Changing an antibody Fv against a putative esterase

The target is a putative esterase from Dietzia timorensis, or possibly one domain of it: MDDRVRQEFLEMTKNTENLGSTLGFEYVEAGPDSVVIDVPVTAKLHQPVGIVHGGVYAAIAEEVASVAGQTWLGDRGNVVGVNNNTDFLRSVSEGTLRAVGTPIHRGRSQQLWRVEISDASGRVLATSQVRLANLTPKA

The starting design pairs a heavy and a light variable domain: VH: QVQLVQSGAEVKKPGASVKVSCKASGYTFMNHYIHWVRQAPGQGLEWMGWINGQFFFSNFAQIFQGRVTLTRDTSISTAYMDLNRLKSDDTAVYYCARRPGLLDLPEDDGDTVWGAGTTVTVSS VL: DIQMTQSPSSLSASVGDRVTITCQASQDIDDWVNWYQQQPGKAPKLLIYDRSHLLTGVPSRFSGSGSGTDFTFTISSLQPEDIGTYYCQQLYPEGTFGGGTKLEIK

The two are predicted to dock like this:
């Protein structure tokens, strides 16, 4: 992936009010077979006792899967989220989260993506399966 | 009416780079993908890749990996194709195309819109 | 990348003839194949998307069928204006084209 393309995407997301820009999602890689984002941990991501809120992991997983699925589907349709199952395995309070989305299944009507979220040392903090529906033209 | 206006013809030497622009009008640029397709003289169509109008995500034909970069500037509704390390067999007409969207958008007439093409000649 | 093997590479037929062009994908691509017509000196024109759906304004003599790896494009009764080169394209999710079929009318 060209670094200029990645930087332009980061600029666009910062100029548009949305959950990703609010939570600080930074794209590292985005293609039809993989999406990788980094999310720097700041105090706004904490739950009240100072660890990253579980909902943050679910939001990251939803973003990663939706972008990956839309990239794979291309102009054949639009993806919408249907289910997000996120398991929280380990807590952190600082550092940078890395989320990696990879496909489990990609078909005409639905997709299933695996998202793993890790810390800088590679420990898995959360794992998700996200199901998408493909809104495509009917015959 | 939907239009894609491409930059003018280019003559390049082997090893150089070329950047072809594709300015879109008549539709919401961010709602569609732009495909890049080339056609060498007397040859068939060769798909190069596509880029999302809303996001900078792209997919490329494997033979162009590492040589092609697709970008866009949403503020001027323009897509770009950069091809580096040019070889004589890169001589072709380079098209941008927007295919019909799958959303029922008012500006979508159901047809693929092609630019007029940009001739790139690579010769020593 | 998924390869699309298109045959025949050229074809000569008379007005009124049934014309058949085939494409074979190197792997299962479901229904995600488009068919284009290109006349000399012009950009390609989409005729059929998603295997069998005719674009608005395309005559009903054009049709597409098949599934998986084997796809067929048919002109039921050839007309003089149908000359040109025809291409299949896979969209799973790439955009690889077949080699083309040049159609000439006697």
């Amino acid at each position: 992936m060209d670094d200029r393309v990645r930087q332009e995407f980061l600029e666009m997301t910062k100029n548009t009010e949305n959950l990703g820009s609010t939570l600080g999602f930074e794209y590292v890689e985005a293609g039809p077979d993989s999406v990788v984002i980094d999310v720097p941990v700041t105090a706004k991501l904490h739950q009240p006792v100072g660890i990253v809120h579980g909902g943050v992991y679910a939001a990251i997983a939803e973003e990663v899967a939706s972008v990956a699925g839309q990239t794979w589907l291309g102009d054949r349709g639009n993806v919408v989220g249907v289910n997000n199952n996120t398991d929280f395995l380990r807590s952190v309070s600082e550092g940078t989260l890395r989320a990696v989305g990879t496909p489990i299944h990609r078909g005409r009507s639905q997709q299933l993506w695996r998202v793993e979220i890790s810390d800088a040392s590679g420990r898995v903090l959360a794992t998700s399966q996200v199901r998408l529906a493909n809104l495509t033209p009917k015959a | 009416q939907v239009q894609l206006v491409q930059s003018g013809a280019e003559v390049k030497k082997p090893g150089a780079s070329v950047k072809v622009s594709c300015k879109a009008s008549g539709y919401t640029f961010m709602n569609h993908y732009i495909h890049w397709v080339r056609q060498a003289p007397g040859q068939g169509l060769e798909w190069m890749g596509w880029i999302n109008g809303q996001f900078f995500f792209s997919n490329f034909a494997q033979i162009f990996q590492g040589r092609v970069t697709l970008t866009r500037d949403t503020s001027i509704s323009t897509a770009y194709m950069d091809l580096n390390r040019l070889k004589s067999d890169d001589t072709a007409v380079y098209y941008c195309a927007r295919r019909p969207g799958l959303l029922d958008l008012p500006e979508d007439d159901g047809d693929t819109v092609w630019g007029a093409g940009t001739t790139v000649t690579v010769s020593s | 990348d998924i390869q699309m093997t298109q045959s025949p590479s050229s074809l000569s037929a008379s007005v009124g003839d049934r014309v058949t062009i085939t494409c074979q994908a190197s792997q299962d691509i479901d229904d995600w194949v488009n068919w284009y017509q290109q006349q000399p000196g012009k950009a390609p024109k989409l005729l059929i998307y998603d295997r069998s759906h005719l674009l608005t304004g395309v005559p009903s003599r054009f049709s597409g069928s098949g599934s998986g790896t084997d796809f067929t494009f048919t002109i039921s009764s050839l007309q003089p204006e149908d000359i040109g080169t025809y291409y299949c394209q896979q969209l799973y999710p790439e955009g690889t084209f077949g080699g083309g079929t040049k159609l000439e009318i006697k």

This design has no reliably predicted position on the target. All structures and binding effects here come from computation, not experiment. Numbering runs sequentially along each chain, and antibody residues are labelled heavy or light. Each trial is compared with the parent, the best design so far.

Trial 1. Aspartate in place of heavy Phe56, isoleucine in place of heavy Leu103 and glutamate in place of light Asp50 are together predicted to weaken binding. Neither design settles into a dependable pose, so contacts cannot explain the difference. The starting design remains the parent.

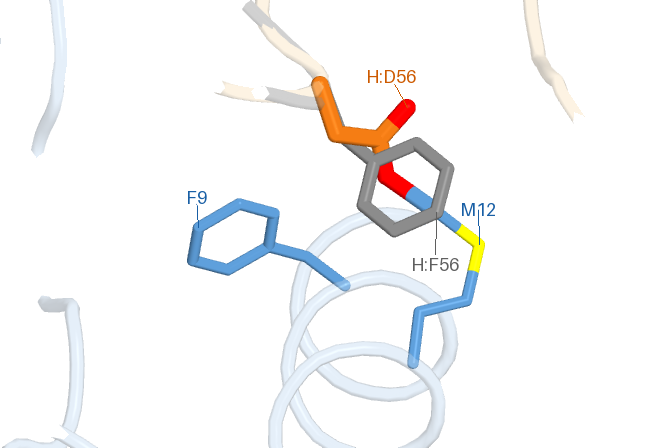
Aspartate in place of heavy Phe56 near target Phe9 and Met12, with the old binder laid onto the new pose (old side chain gray, new orange, target blue). Each close-up shows one of several predicted models, with close polar atoms joined by dashes; the description keeps to bonds found in a majority of the models.

Trial 2. With leucine in place of heavy Phe56 and asparagine in place of light Pro93, computed binding goes up, and a well-defined pose appears. Leu56, in CDR-H2, packs against Val5, Glu8 and Phe9 on a target helix, a largely greasy patch suited to an aliphatic side chain. Asn93, in CDR-L3, hydrogen-bonds to target Trp72, using a polar group that proline lacks. Either change could be responsible, and both are carried forward.

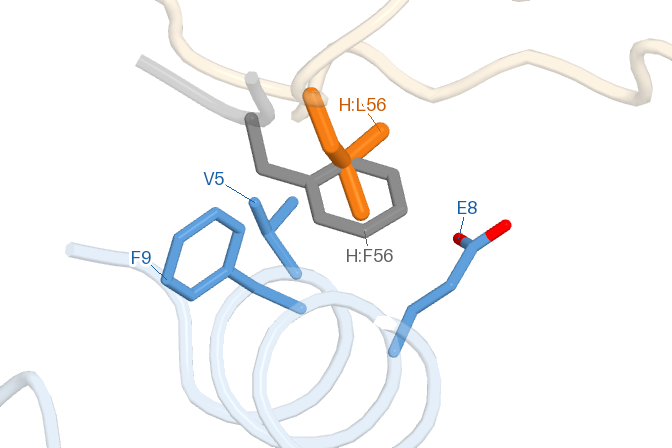
Leucine in place of heavy Phe56, with target Val5, Glu8 and Phe9.

Trial 3. Lysine in place of heavy Gln54 and asparagine in place of light His53 are expected to enhance affinity. Heavy position 54 only grazes target Met12 before and after, while light position 53 gives up a faint contact with target Ala139. Elsewhere, heavy Lys19 no longer lies near target Arg4, perhaps easing repulsion, but heavy Asp82 loses its salt bridge to that arginine and heavy Thr69 leaves target Asp2. The contacts offer no clear explanation. Both changes stay.

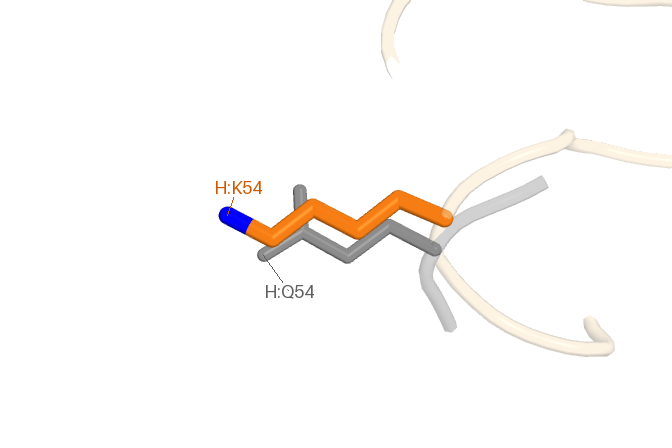
Lysine in place of heavy Gln54, with no target residue close enough to draw.

Trial 4. This trial puts leucine in place of both heavy Phe57 and heavy Ser58, and histidine in place of light Tyr92. The modelled interaction gets stronger. Position 57 shifts from target Phe9 and Val67 to Gln70, and position 58 trades a glancing touch on target Ala30 for packing on Val5. His92 keeps the packing on target Trp72 and the main-chain hydrogen bonds to Trp72 and Arg76, but loses tyrosine's bond to the Arg106 backbone. Heavy Tyr33 gains hydrogen bonds to target Gln70 and the Gly74 backbone, and heavy Trp50 now rests on Gly74. A closer overall fit may explain the gain, and all three changes are kept.

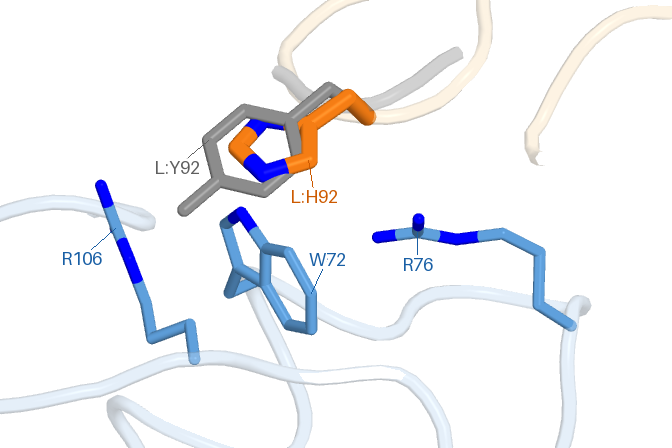
Histidine in place of light Tyr92, with target Trp72, Arg76 and Arg106.

Trial 5. Asparagine in place of heavy Tyr33 is expected to make a far weaker binder. In the parent, this CDR-H1 tyrosine packs over target Gly74 and Asp75 while making its two hydrogen bonds. Asparagine is also polar but probably lacks the reach and flat surface to do both jobs, and the pose becomes uncertain. Tyrosine stays.

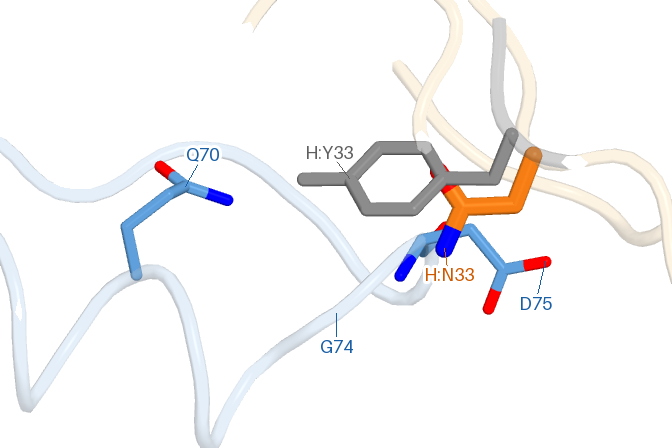
Asparagine in place of heavy Tyr33, with target Gln70, Gly74 and Asp75.

Trial 6. Aspartate in place of light Ser52 leaves computed binding essentially unchanged. Neither side chain keeps in contact with the target, so the added charge has no evident partner. Heavy Phe55 stops packing on target Met12, at no apparent cost. The parent is retained.

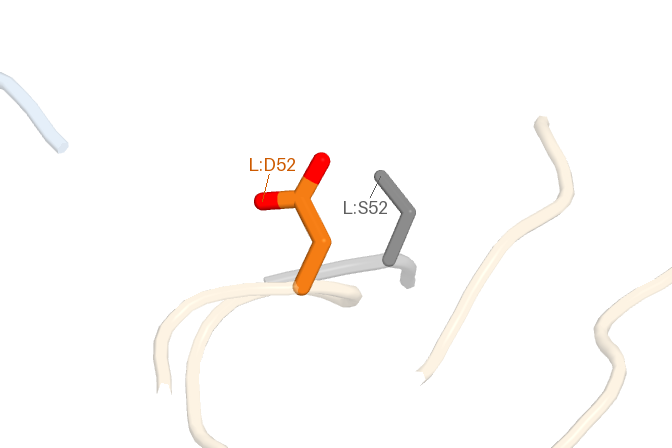
Aspartate in place of light Ser52, with no target residue near enough to show.

Trial 7. With arginine in place of heavy Leu57 and valine in place of light His92, computed binding goes down sharply. The parent packs Leu57 against target Gln70 and His92 against Trp72, whereas the variant has no trustworthy pose. A long, charged arginine may fit poorly, or valine may cover tryptophan less well than a ring does. The two effects cannot be separated, and neither change is kept.

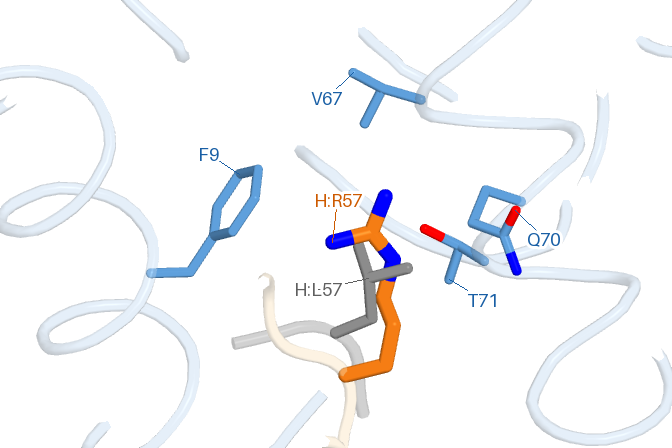
Arginine in place of heavy Leu57, with target Phe9, Val67, Gln70 and Thr71.

Trial 8. Arginine in place of heavy Gly101, glutamate in place of light Trp32 and valine in place of light His92 are predicted to weaken binding greatly. The pose again becomes uncertain. Gly101 only brushes target Asp75 in the parent, but Trp32 packs against target Leu73, Arg76 and Arg108. Removing that broad ring along with the histidine on Trp72 plausibly costs much of the light chain's hold, though added bulk at 101 could also matter. The parent stands.

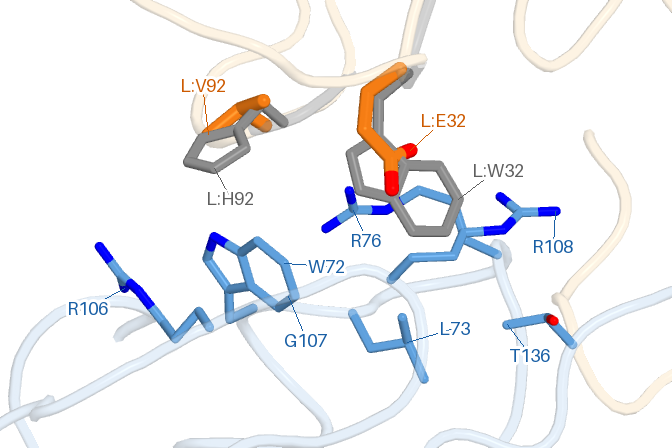
Glutamate in place of light Trp32 and valine in place of light His92, laid onto the earlier pose, with target Trp72, Leu73, Arg76, Arg106, Gly107, Arg108 and Thr136.

Trial 9. The modelled interaction gets stronger with isoleucine in place of heavy Gly53. Neither residue steadily touches the target, so the effect is probably indirect, perhaps through restricting the flexibility of CDR-H2. Heavy Leu57 moves from target Gln70 to Phe9, a more hydrophobic partner, and light Asn93 regains its hydrogen bond to Trp72. Heavy Phe55 and Thr69 lose packing on target Met12 and Arg4, respectively. This variant becomes the parent.

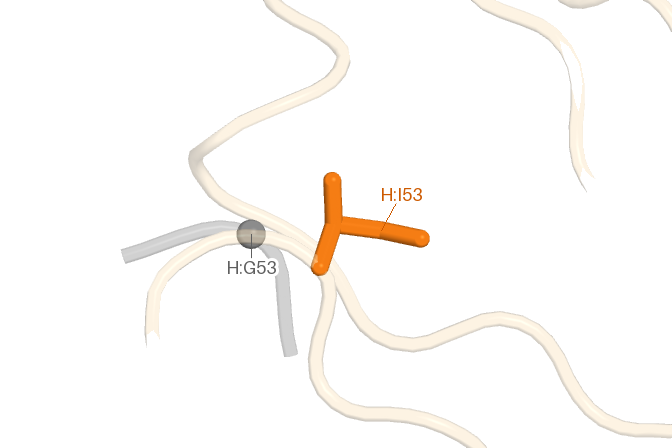
Isoleucine in place of heavy Gly53, with no target residue close enough to draw.

Trial 10. Valine in place of heavy Phe55 and aspartate in place of light His92 are expected to reduce affinity substantially. Position 55 only skims target Phe9 and Met12 either way. Asp92 makes main-chain hydrogen bonds to target Trp72 and Arg76 but no longer packs on Trp72, and light Asn93 loses its bond there too. Heavy Thr69 and Leu102 leave target Asp2 and Gly77, while heavy Leu57 regains Gln70. The lost ring contact is a likely cause, although valine may contribute. Both changes are dropped.

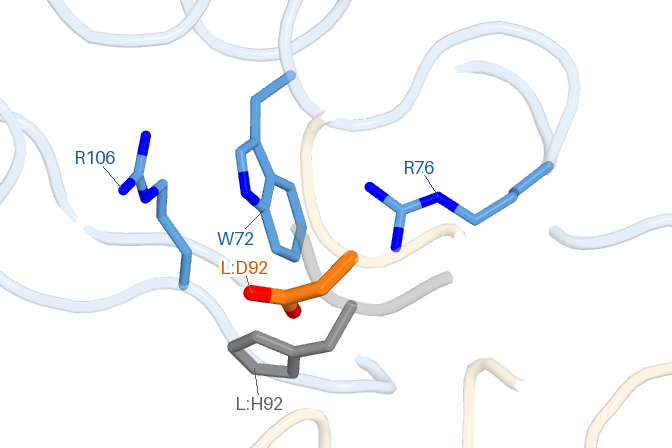
Aspartate in place of light His92, with target Trp72, Arg76 and Arg106.

Trial 11. Computed binding goes down steeply with arginine in place of heavy His35. The histidine packs against target Asp75 and hydrogen-bonds to it. Arginine offers a complementary charge, yet no reliable pose survives, which suggests that the longer side chain does not fit here. Histidine is retained.

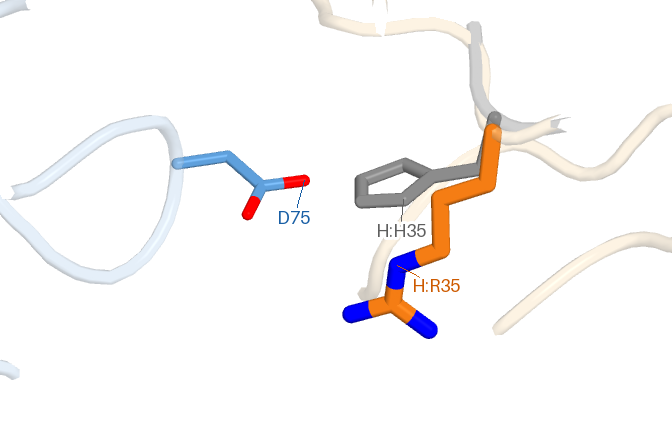
Arginine in place of heavy His35, laid onto the earlier pose, with target Asp75.

Trial 12. Aspartate in place of light Trp32 is predicted to weaken binding severely. The packing on target Leu73, Arg76 and Arg108 gives way to an uncertain pose. An acid might seem a good match for two arginines, but tryptophan can cover their flat charged groups and the leucine at once. This single change agrees with the glutamate variant in trial 8 and suggests that ring surface matters more than opposite charge. Tryptophan stays.

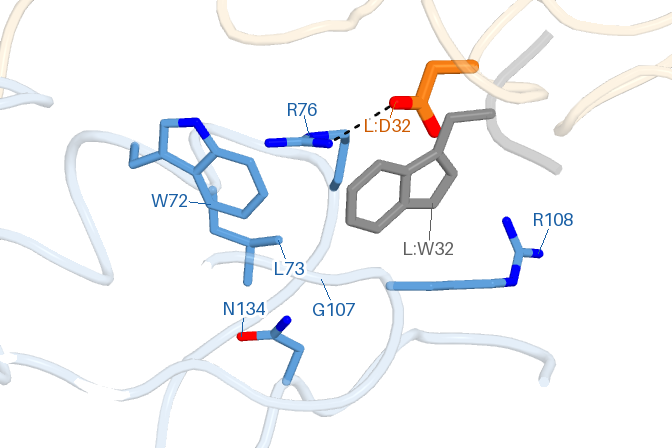
Aspartate in place of light Trp32, laid out with target Trp72, Leu73, Arg76, Gly107, Arg108 and Asn134.

Trial 13. Glutamate in place of light Gly95 is expected to give a stronger binder. Glycine has no steady target contact, and glutamate's only notable neighbour on the target is Asp75, whose like charge should repel it. The contacts do not account for this gain. The change is carried forward.

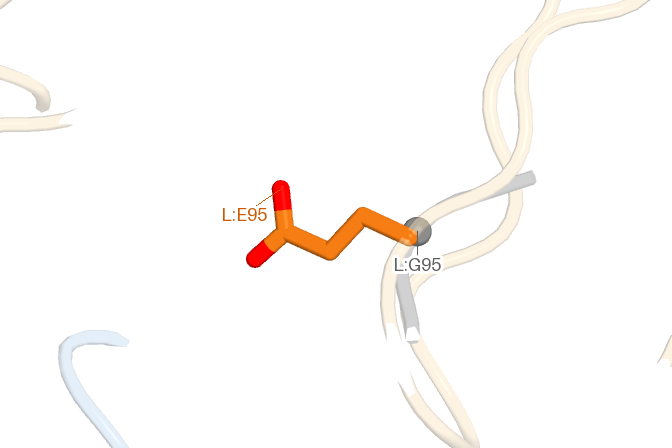
Glutamate in place of light Gly95, with no target residue near enough to show.

Trial 14. With leucine in place of heavy Phe55 and aspartate in place of light Ser52, the modelled interaction stays about level. Leucine just brushes target Phe9 and Met12, as phenylalanine does, and position 52 still has no lasting contact. Heavy Leu57 and Leu58 gain packing on target Gln70 and Val5 without evident benefit. The parent is kept.

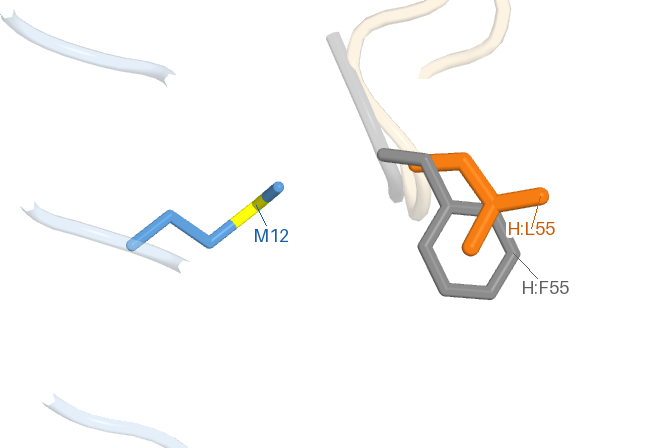
Leucine in place of heavy Phe55, with target Met12.

The best design comes from trial 13, has a confidently modelled interface and is predicted to bind far more strongly than the start. It carries heavy Ile53, Lys54, Leu56, Leu57 and Leu58, with light Asn53, His92, Asn93 and Glu95: VH: QVQLVQSGAEVKKPGASVKVSCKASGYTFMNHYIHWVRQAPGQGLEWMGWINIKFLLLNFAQIFQGRVTLTRDTSISTAYMDLNRLKSDDTAVYYCARRPGLLDLPEDDGDTVWGAGTTVTVSS VL: DIQMTQSPSSLSASVGDRVTITCQASQDIDDWVNWYQQQPGKAPKLLIYDRSNLLTGVPSRFSGSGSGTDFTFTISSLQPEDIGTYYCQQLHNEETFGGGTKLEIK

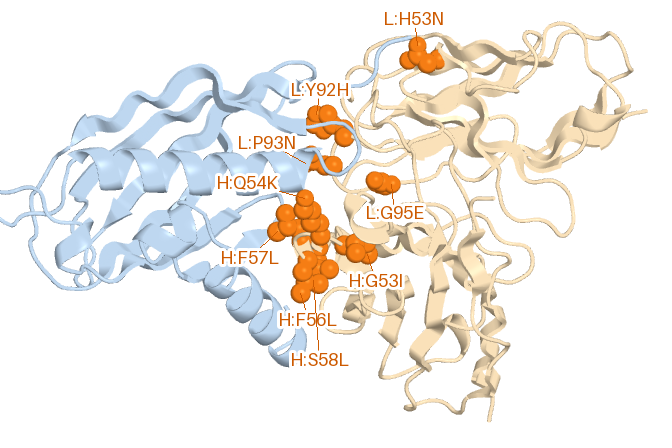
The final complex, with the target pale blue, the binder pale orange and side chains that differ from the start as orange spheres.

The predictions favor a binder that wraps the target's stretch from Trp72 to Arg76 with rings and well-placed polar groups. Heavy Tyr33 and Trp50 cover Gly74, while heavy His35 hydrogen-bonds to Asp75 and heavy Arg99 forms a salt bridge with it. Light Trp32 spans Leu73, Arg76 and Arg108, and light His92 and Asn93 meet Trp72 with a ring and a hydrogen bond.

On the target's first helix, the favored designs place leucines at heavy 56 and 57 against Val5 and Phe9. Salt bridges from heavy Arg72 to target Glu8, and from light Asp30's neighbour Asp31 and light Asp50 to target Arg108, complete the modelled interface, though none is tested alone. Isoleucine at heavy 53 and glutamate at light 95 are also favored, for less obvious reasons.

The predictions argue against shrinking heavy Tyr33, lengthening heavy His35 to arginine or exchanging light Trp32 for an acid. Losing the ring at light 92 also looks costly, although it always accompanies other changes. Against this target, an opposite charge appears to be a poor substitute for a side chain that fits.